Nanobody mutations against a NusB/RsmB/TIM44 domain protein

The target was a NusB/RsmB/TIM44 domain-containing protein from Erysipelotrichia.

Target sequence: MSTNNTRNQNQILAMSCIYDYLTRVEMGEDIDVKALLERVCDAPFADIDTFVSEVFIKVVRNHEEIVAMLQANMNKWKFSRLNRIAQSILLLSVAHYRYVGEVDRSAVIDIAVRMAKRYLDNADYKFINAVLDNTL

Starting nanobody, numbered sequentially along the chain: QVQLQESGGGLVQAGGSLRLSCAGSGRTRSITIIAWFRQAPGKEREFVSSILRLAGPKVYRDSVKGRFTIARDNAANAVYLQMNSLKPEDTAVYYCAAEFGISREYYWGQGTQVTVSS

Here is the predicted structure of the unmutated complex.
Amino acid sequence: MSTNNTRNQNQILAMSCIYDYLTRVEMGEDIDVKALLERVCDAPFADIDTFVSEVFIKVVRNHEEIVAMLQANMNKWKFSRLNRIAQSILLLSVAHYRYVGEVDRSAVIDIAVRMAKRYLDNADYKFINAVLDNTL
Amino acid sequence: QVQLQESGGGLVQAGGSLRLSCAGSGRTRSITIIAWFRQAPGKEREFVSSILRLAGPKVYRDSVKGRFTIARDNAANAVYLQMNSLKPEDTAVYYCAAEFGISREYYWGQGTQVTVSS
């Protein structure tokens, strides 16, 4: 089975995988990467877009390093105190730009801002933009 | 501000079903995540399920997956937890909780008691 997901749809799926991952980390549960991807994407692993699986795996493997990069660029905030959607958008953006690559910096920031406008409060996109502008 | 009110708890026999409701009032459009937690006597409050405000993933504690379903009704400004195949270990006070804005802070409802008898 093949779906012709848009780039936007795949960004939302990747963010959703990271959100599920962060929730399970908080519960102290073991993470089965393949099962998580299949559950969130509602598809067999072989049918999941390579961008989604690759960027999610990069987040999981580099979670602490990416948090450290982001934390260094947050003046008055602890990353751990951000809501999980904000955390997910930030982790996705760093993993996309620095670990997967082959994408413009401005494109990654634009994608993150659009997600922030959709999923966070009206003013919160400015915080996301500022943190990524300094980190990427 | 947002006010959260749970309802739908009660006493049910093992194998039975209940539907919990979490109704929000006030600035509900600022909610990013709605979650259900539960607390049995003498135990710590534990995560049960969550859902994003808009379309997105639902998350379940492994012990309830397949039995519990979380859903939103945007028209009613409510979130539901459908609990099927209830077991005595599901006995707890169930709380709905909401995260707002960029901060990871929960606003809590007052709780609703669920008691599953064998």

Nothing was measured experimentally; all structures and binding effects were computational predictions.

The first candidate carried S30Y in CDR1, R53S in CDR2 and E99Q in CDR3. S30 had hydrogen-bonded to target D121, R53 had grazed target R118, Y119 and L120, and E99 had formed a salt bridge with target R84. The rank was about the same, and the starting design remained the incumbent. Y30 packed on D121, S53 made no steady contact and Q99 only brushed target N83. New packing and a hydrogen bond from binder T32 to N83 may have offset the losses.

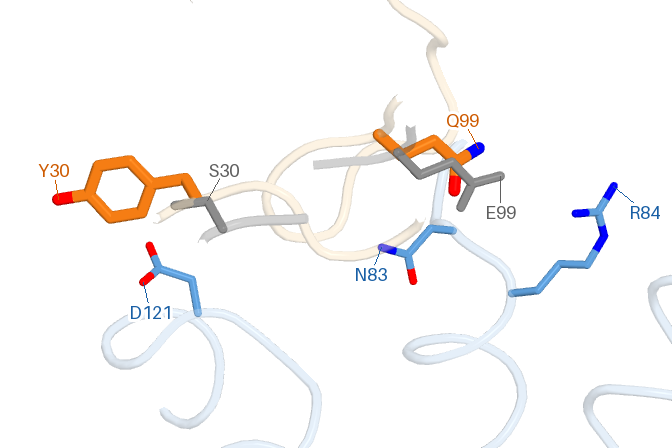
E99Q and S30Y near target N83, R84 and D121, with old side chains gray, new ones orange and target residues blue. Only one of the repeated predictions is pictured each time, with dashes for its possible hydrogen bonds; the text goes by what most predictions agree on, which may be fewer bonds.

Next came R53L, G101L and I102Y. R53 was peripheral, but in CDR3 the backbones of G101 and I102 bonded to target N83, and I102 packed against target W77, A86, D124 and F127. This candidate ranked far worse. No reliable pose emerged, so crowding by the larger CDR3 side chains was only a guess.

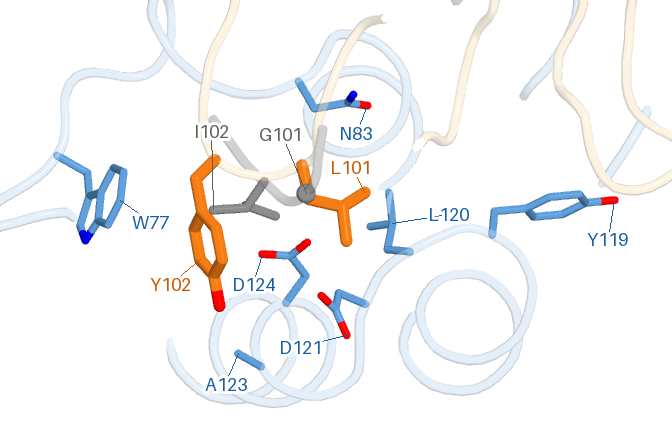
I102Y and G101L near target W77, N83 and D124.

L52I changed a CDR2 leucine resting on target Y19 and I85. Computed binding hardly moved, and the incumbent stayed. Isoleucine kept both contacts and added target Y119, suggesting that either hydrophobic shape fitted.

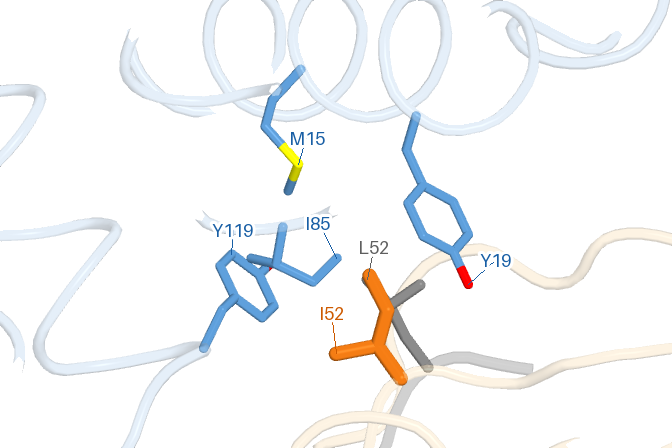
L52I near target Y19, I85 and Y119.

P57L, I102V and Y106L were tried together. P57 in CDR2 had packed on target S16 and Y19, I102 lay against target W77 and F127, and Y106 in CDR3 had hydrogen-bonded to target R84. The candidate ranked lower. Its placement was too uncertain for contacts to explain why.

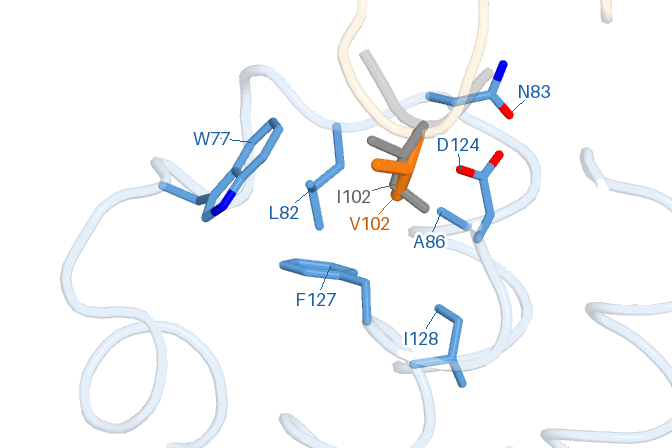
I102V near target W77, A86 and F127.

P57T alone replaced the proline lying against target S16 and Y19. Computed binding went up sharply, and this became the incumbent. Threonine still packed on S16 and also hydrogen-bonded to it. A small polar side chain probably suited this helical serine, offering a bond that proline's ring could not.

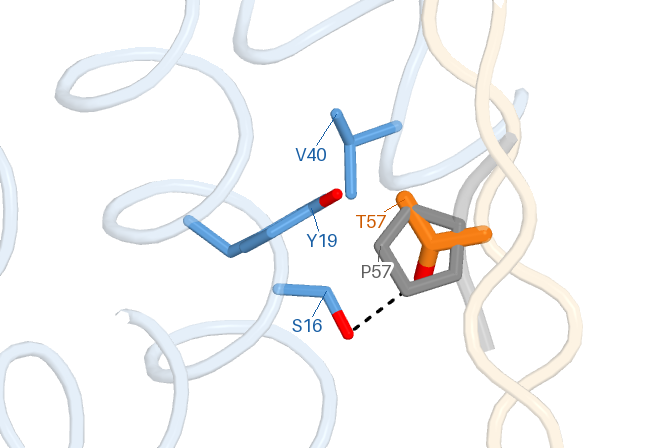
P57T near target S16 and Y19.

The next candidate combined A55L, I102M and R104P. A55 in CDR2 had skimmed target I12, S16 and Y119, and I102 packed on target W77, D124 and F127. R104 in CDR3 formed a salt bridge with target E26 and a backbone hydrogen bond with target R81. The set ranked far lower. Without a dependable pose, the contacts offered no explanation.

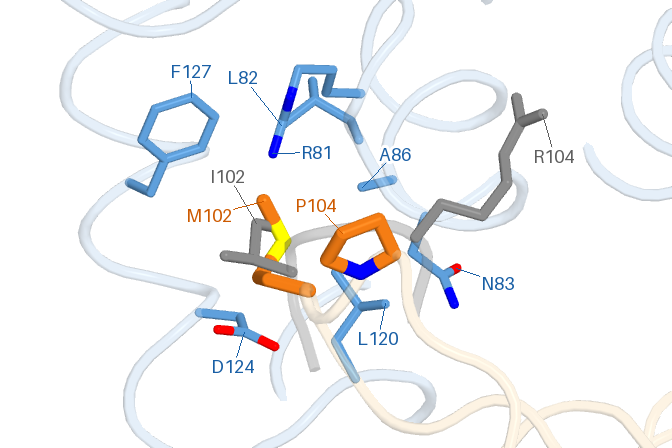
I102M and R104P near target R81, N83 and F127.

L52I was then paired with R104P, altering the leucine on target Y19 and I85 and the arginine bound to target E26 and R81. The pair was predicted to destabilize the complex greatly. I52 preserved its packing, whereas P104 merely rested on R81. Proline has neither a positive charge nor a backbone NH, making it the likelier cause.

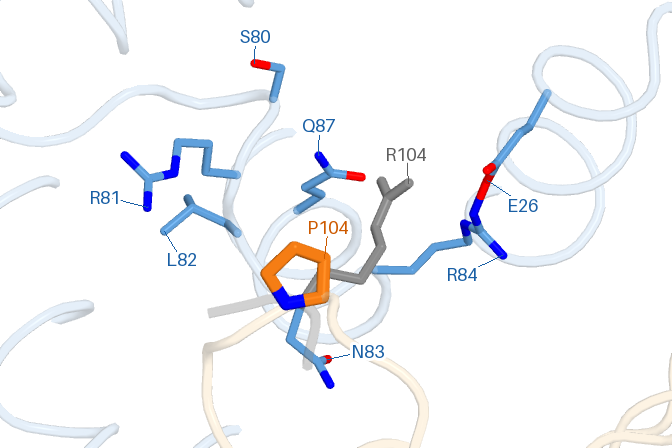
R104P near target E26, R81 and R84.

R104P by itself removed that same partner of target E26 and R81. It ranked far worse. The model could not settle on a pose, but this mutation alone was enough for a large loss.

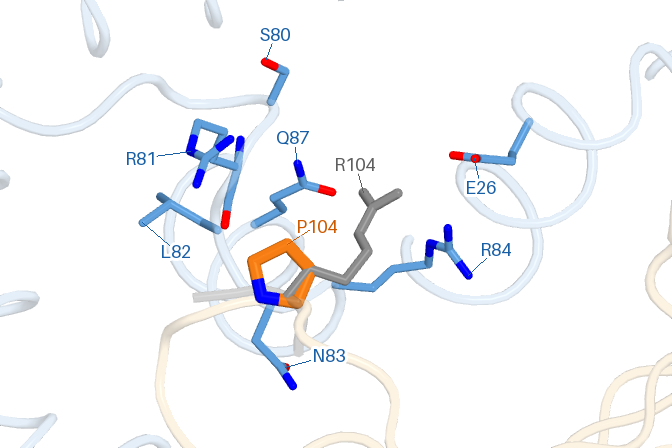
R104P near target E26, R81 and N83.

T32S, L52I and S103K followed. T32 in CDR1 had packed on target L120, L52 on target Y19 and I85, and S103 in CDR3 had lightly touched target W77 and R81 through N83. This candidate ranked better and became the incumbent, carrying all three forward. S32 only grazed target I85 and Y119, I52 kept its partners, and K103 packed on W77. Lysine's long aliphatic stem may have suited the indole ring, though its contribution was not isolated.

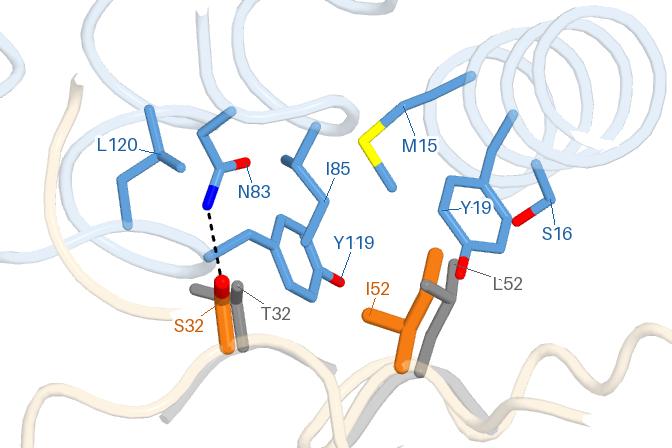
L52I and T32S near target Y19, I85 and L120.

K103S and R104P changed the lysine on target W77 and the arginine bonded to target E26, R81 and L82. Computed binding went down steeply. S103 left W77, and P104 retained only packing on R81, so the lost polar bonds were a likely cause.

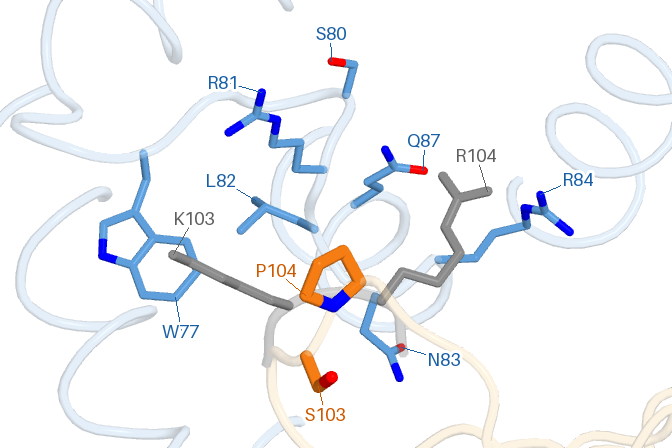
R104P and K103S near target W77, R81 and L82.

Another candidate combined E99Q, K103S and R104P. In the incumbent, E99 packed on target N83, K103 on target W77, and R104 paired with target E26. It ranked worse. Q99 and S103 scarcely reached N83, and P104 again lacked the arginine's bonds. The contacts did not explain why this drop was smaller than the preceding one.

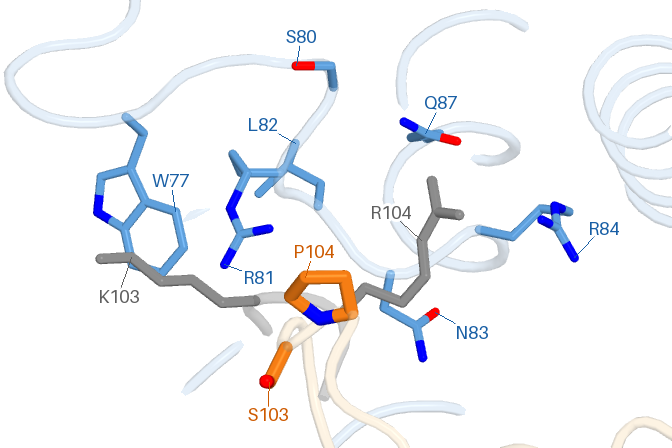
R104P and K103S near target W77, R81 and N83.

R104P was tested alone on this incumbent, where the arginine bonded to target E26, R81 and L82. The result was less likely to bind, by the model. Proline packed on target R81, L82 and N83, but packing apparently could not replace the salt bridge and hydrogen bonds.

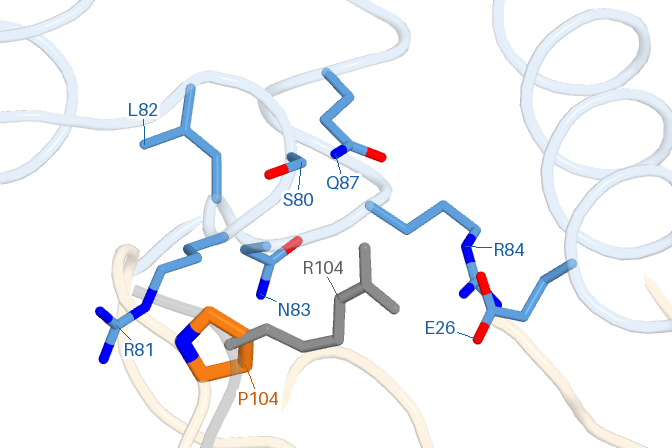
R104P near target E26, R81 and L82.

L54A, K58T and E99Q came next. In CDR2, L54 had packed on target R118 and Y119 and K58 had brushed target D20, while E99 lay on target N83. The candidate ranked far lower. A54 reached only Y119, T58 had no stable partner, Q99 barely met N83, and binder T57 lost its packing on target S16. A loosened CDR2 was a plausible reason.

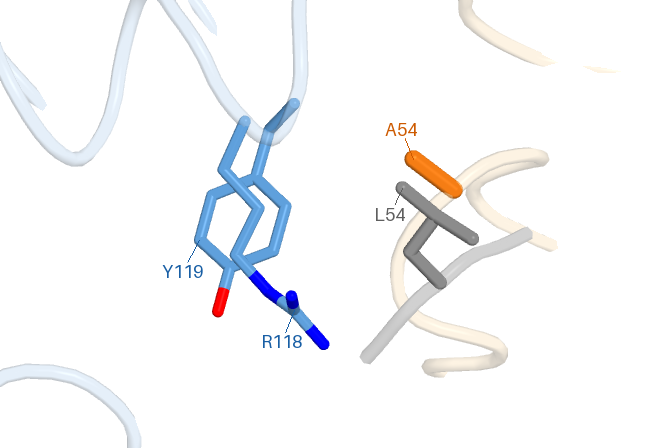
L54A near target R118 and Y119.

A55M, G101L and R104Q replaced an alanine on target Y119, a glycine whose backbone bonded to target N83, and the arginine paired with target E26. Computed binding went down markedly. M55 added packing on target I12 and M15, but L101 traded the N83 bond for packing on target D124, and Q104 only packed on target R81. The missing CDR3 bonds probably outweighed the extra hydrophobic contact.

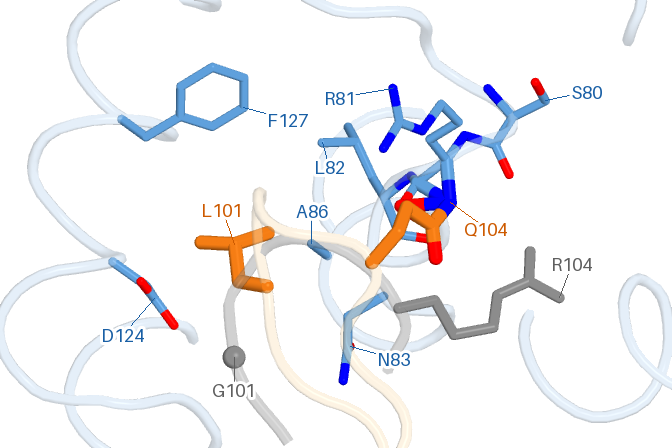
R104Q and G101L near target R81, N83 and D124.

L54V, A55Y and V59Y all fell in CDR2. L54 had contacted target R118 and Y119, A55 target Y119, and V59 target Y19, D20 and T23. They ranked far worse. No trustworthy pose resulted; the tyrosines may have been too bulky against these helices.

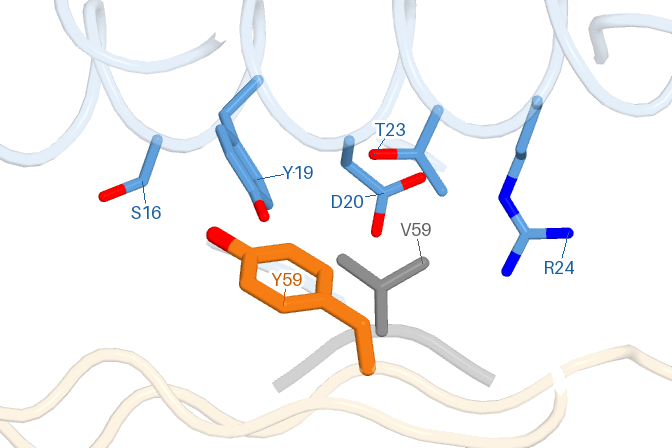
V59Y near target Y19, D20 and T23.

E99N and I102M altered the glutamate on target N83 and the isoleucine on target W77, D124 and F127. They were predicted to stabilize the complex, and both entered the incumbent. N99 hydrogen-bonded to N83, while M102 kept its backbone bond to N83 and extended its packing to target A86 and I128. The short amide and the flexible methionine could each have helped.

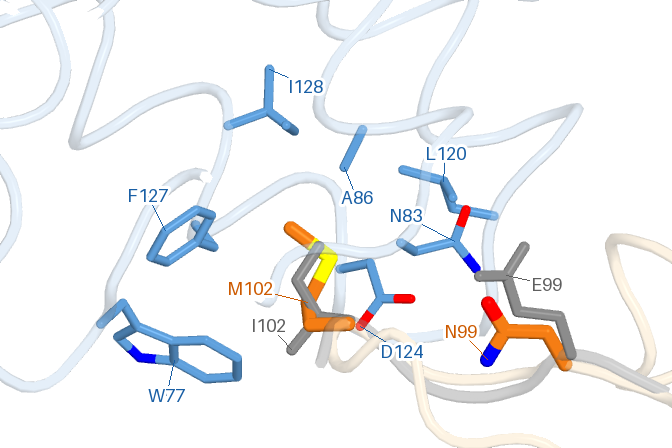
I102M and E99N near target N83, F127 and I128.

F100L, M102I and K103S changed a CDR3 phenylalanine grazing target N83, the methionine reaching target A86 and I128, and the lysine on target W77. The rank was essentially unchanged, so the incumbent stayed. L100 made no lasting contact, I102 lost A86 and I128 but gained a backbone bond to target D124, and S103 still packed on W77. Neither methionine nor lysine therefore seemed essential.

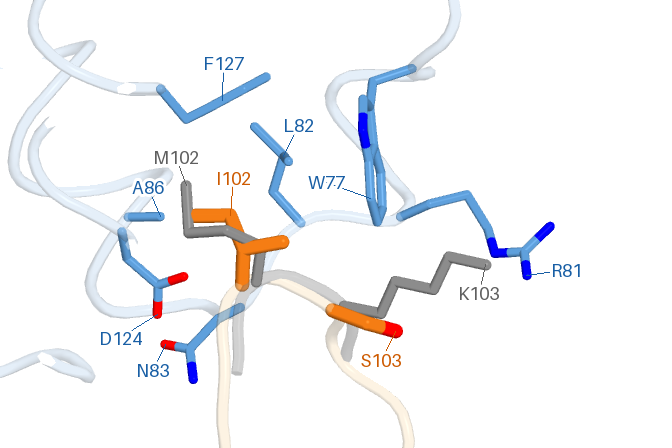
M102I and K103S near target W77, A86 and D124.

R104P was applied to this incumbent, whose arginine bonded to target E26, S80, R81 and Q87. It ranked far worse. P104 kept only packing on R81, while binder M102 lost target I128 and binder K103 lost target W77, suggesting that the arginine also steadied its neighbors.

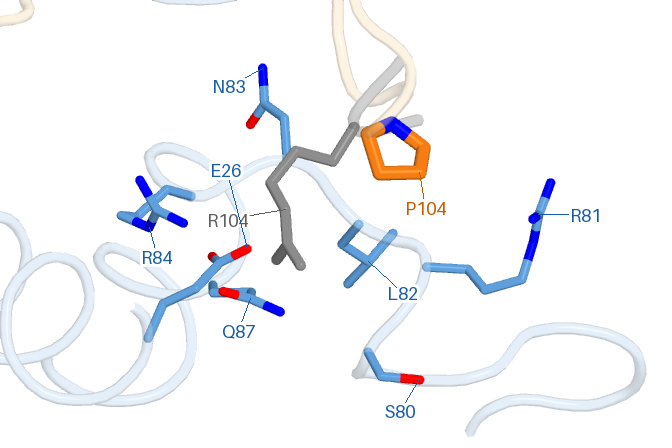
R104P near target E26, S80, R81 and Q87.

The best design carried T32S, L52I, P57T, E99N, I102M and S103K. It ranked far better than the start, with a confidently predicted interface.

Final sequence: QVQLQESGGGLVQAGGSLRLSCAGSGRTRSISIIAWFRQAPGKEREFVSSIIRLAGTKVYRDSVKGRFTIARDNAANAVYLQMNSLKPEDTAVYYCAANFGMKREYYWGQGTQVTVSS

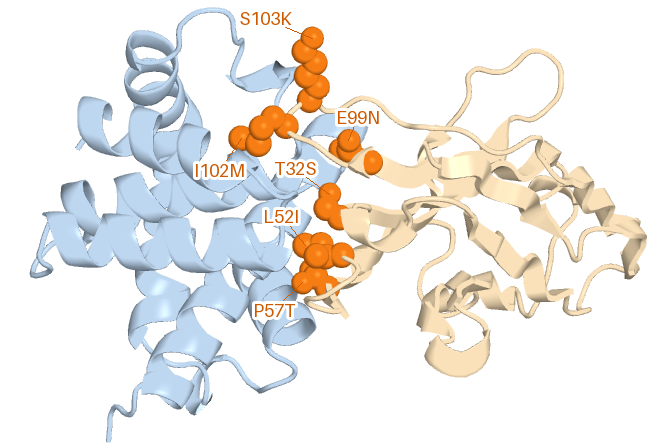
The final complex, with the target pale blue, the binder pale orange and side chains differing from the start as orange spheres.

Against this target, the predictions favored arginine at binder position 104, pairing with target E26 and bonding to the target backbone around R81, despite the like charge of target R84 nearby. They favored threonine at 57 for a hydrogen bond to target S16, and methionine or isoleucine at 102 against target W77 and F127. Target N83 was a hub for hydrogen bonds, from binder S32 and N99 and the backbones of G101 and M102. Leucine or isoleucine at 52, with binder I33 and V59, covered the surface around target Y19, while binder L54 rested on target Y119. The untested framework residues F47 and D62 added packing on target T23 and M27 and a salt bridge to target R24.

The predictions most clearly disfavored proline at 104. Glutamine there, leucine at 101, tyrosine at 102 or 59, larger residues at 55 and smaller ones at 54 also appeared only in lower-ranked candidates, but always alongside other mutations, so their individual costs remained uncertain.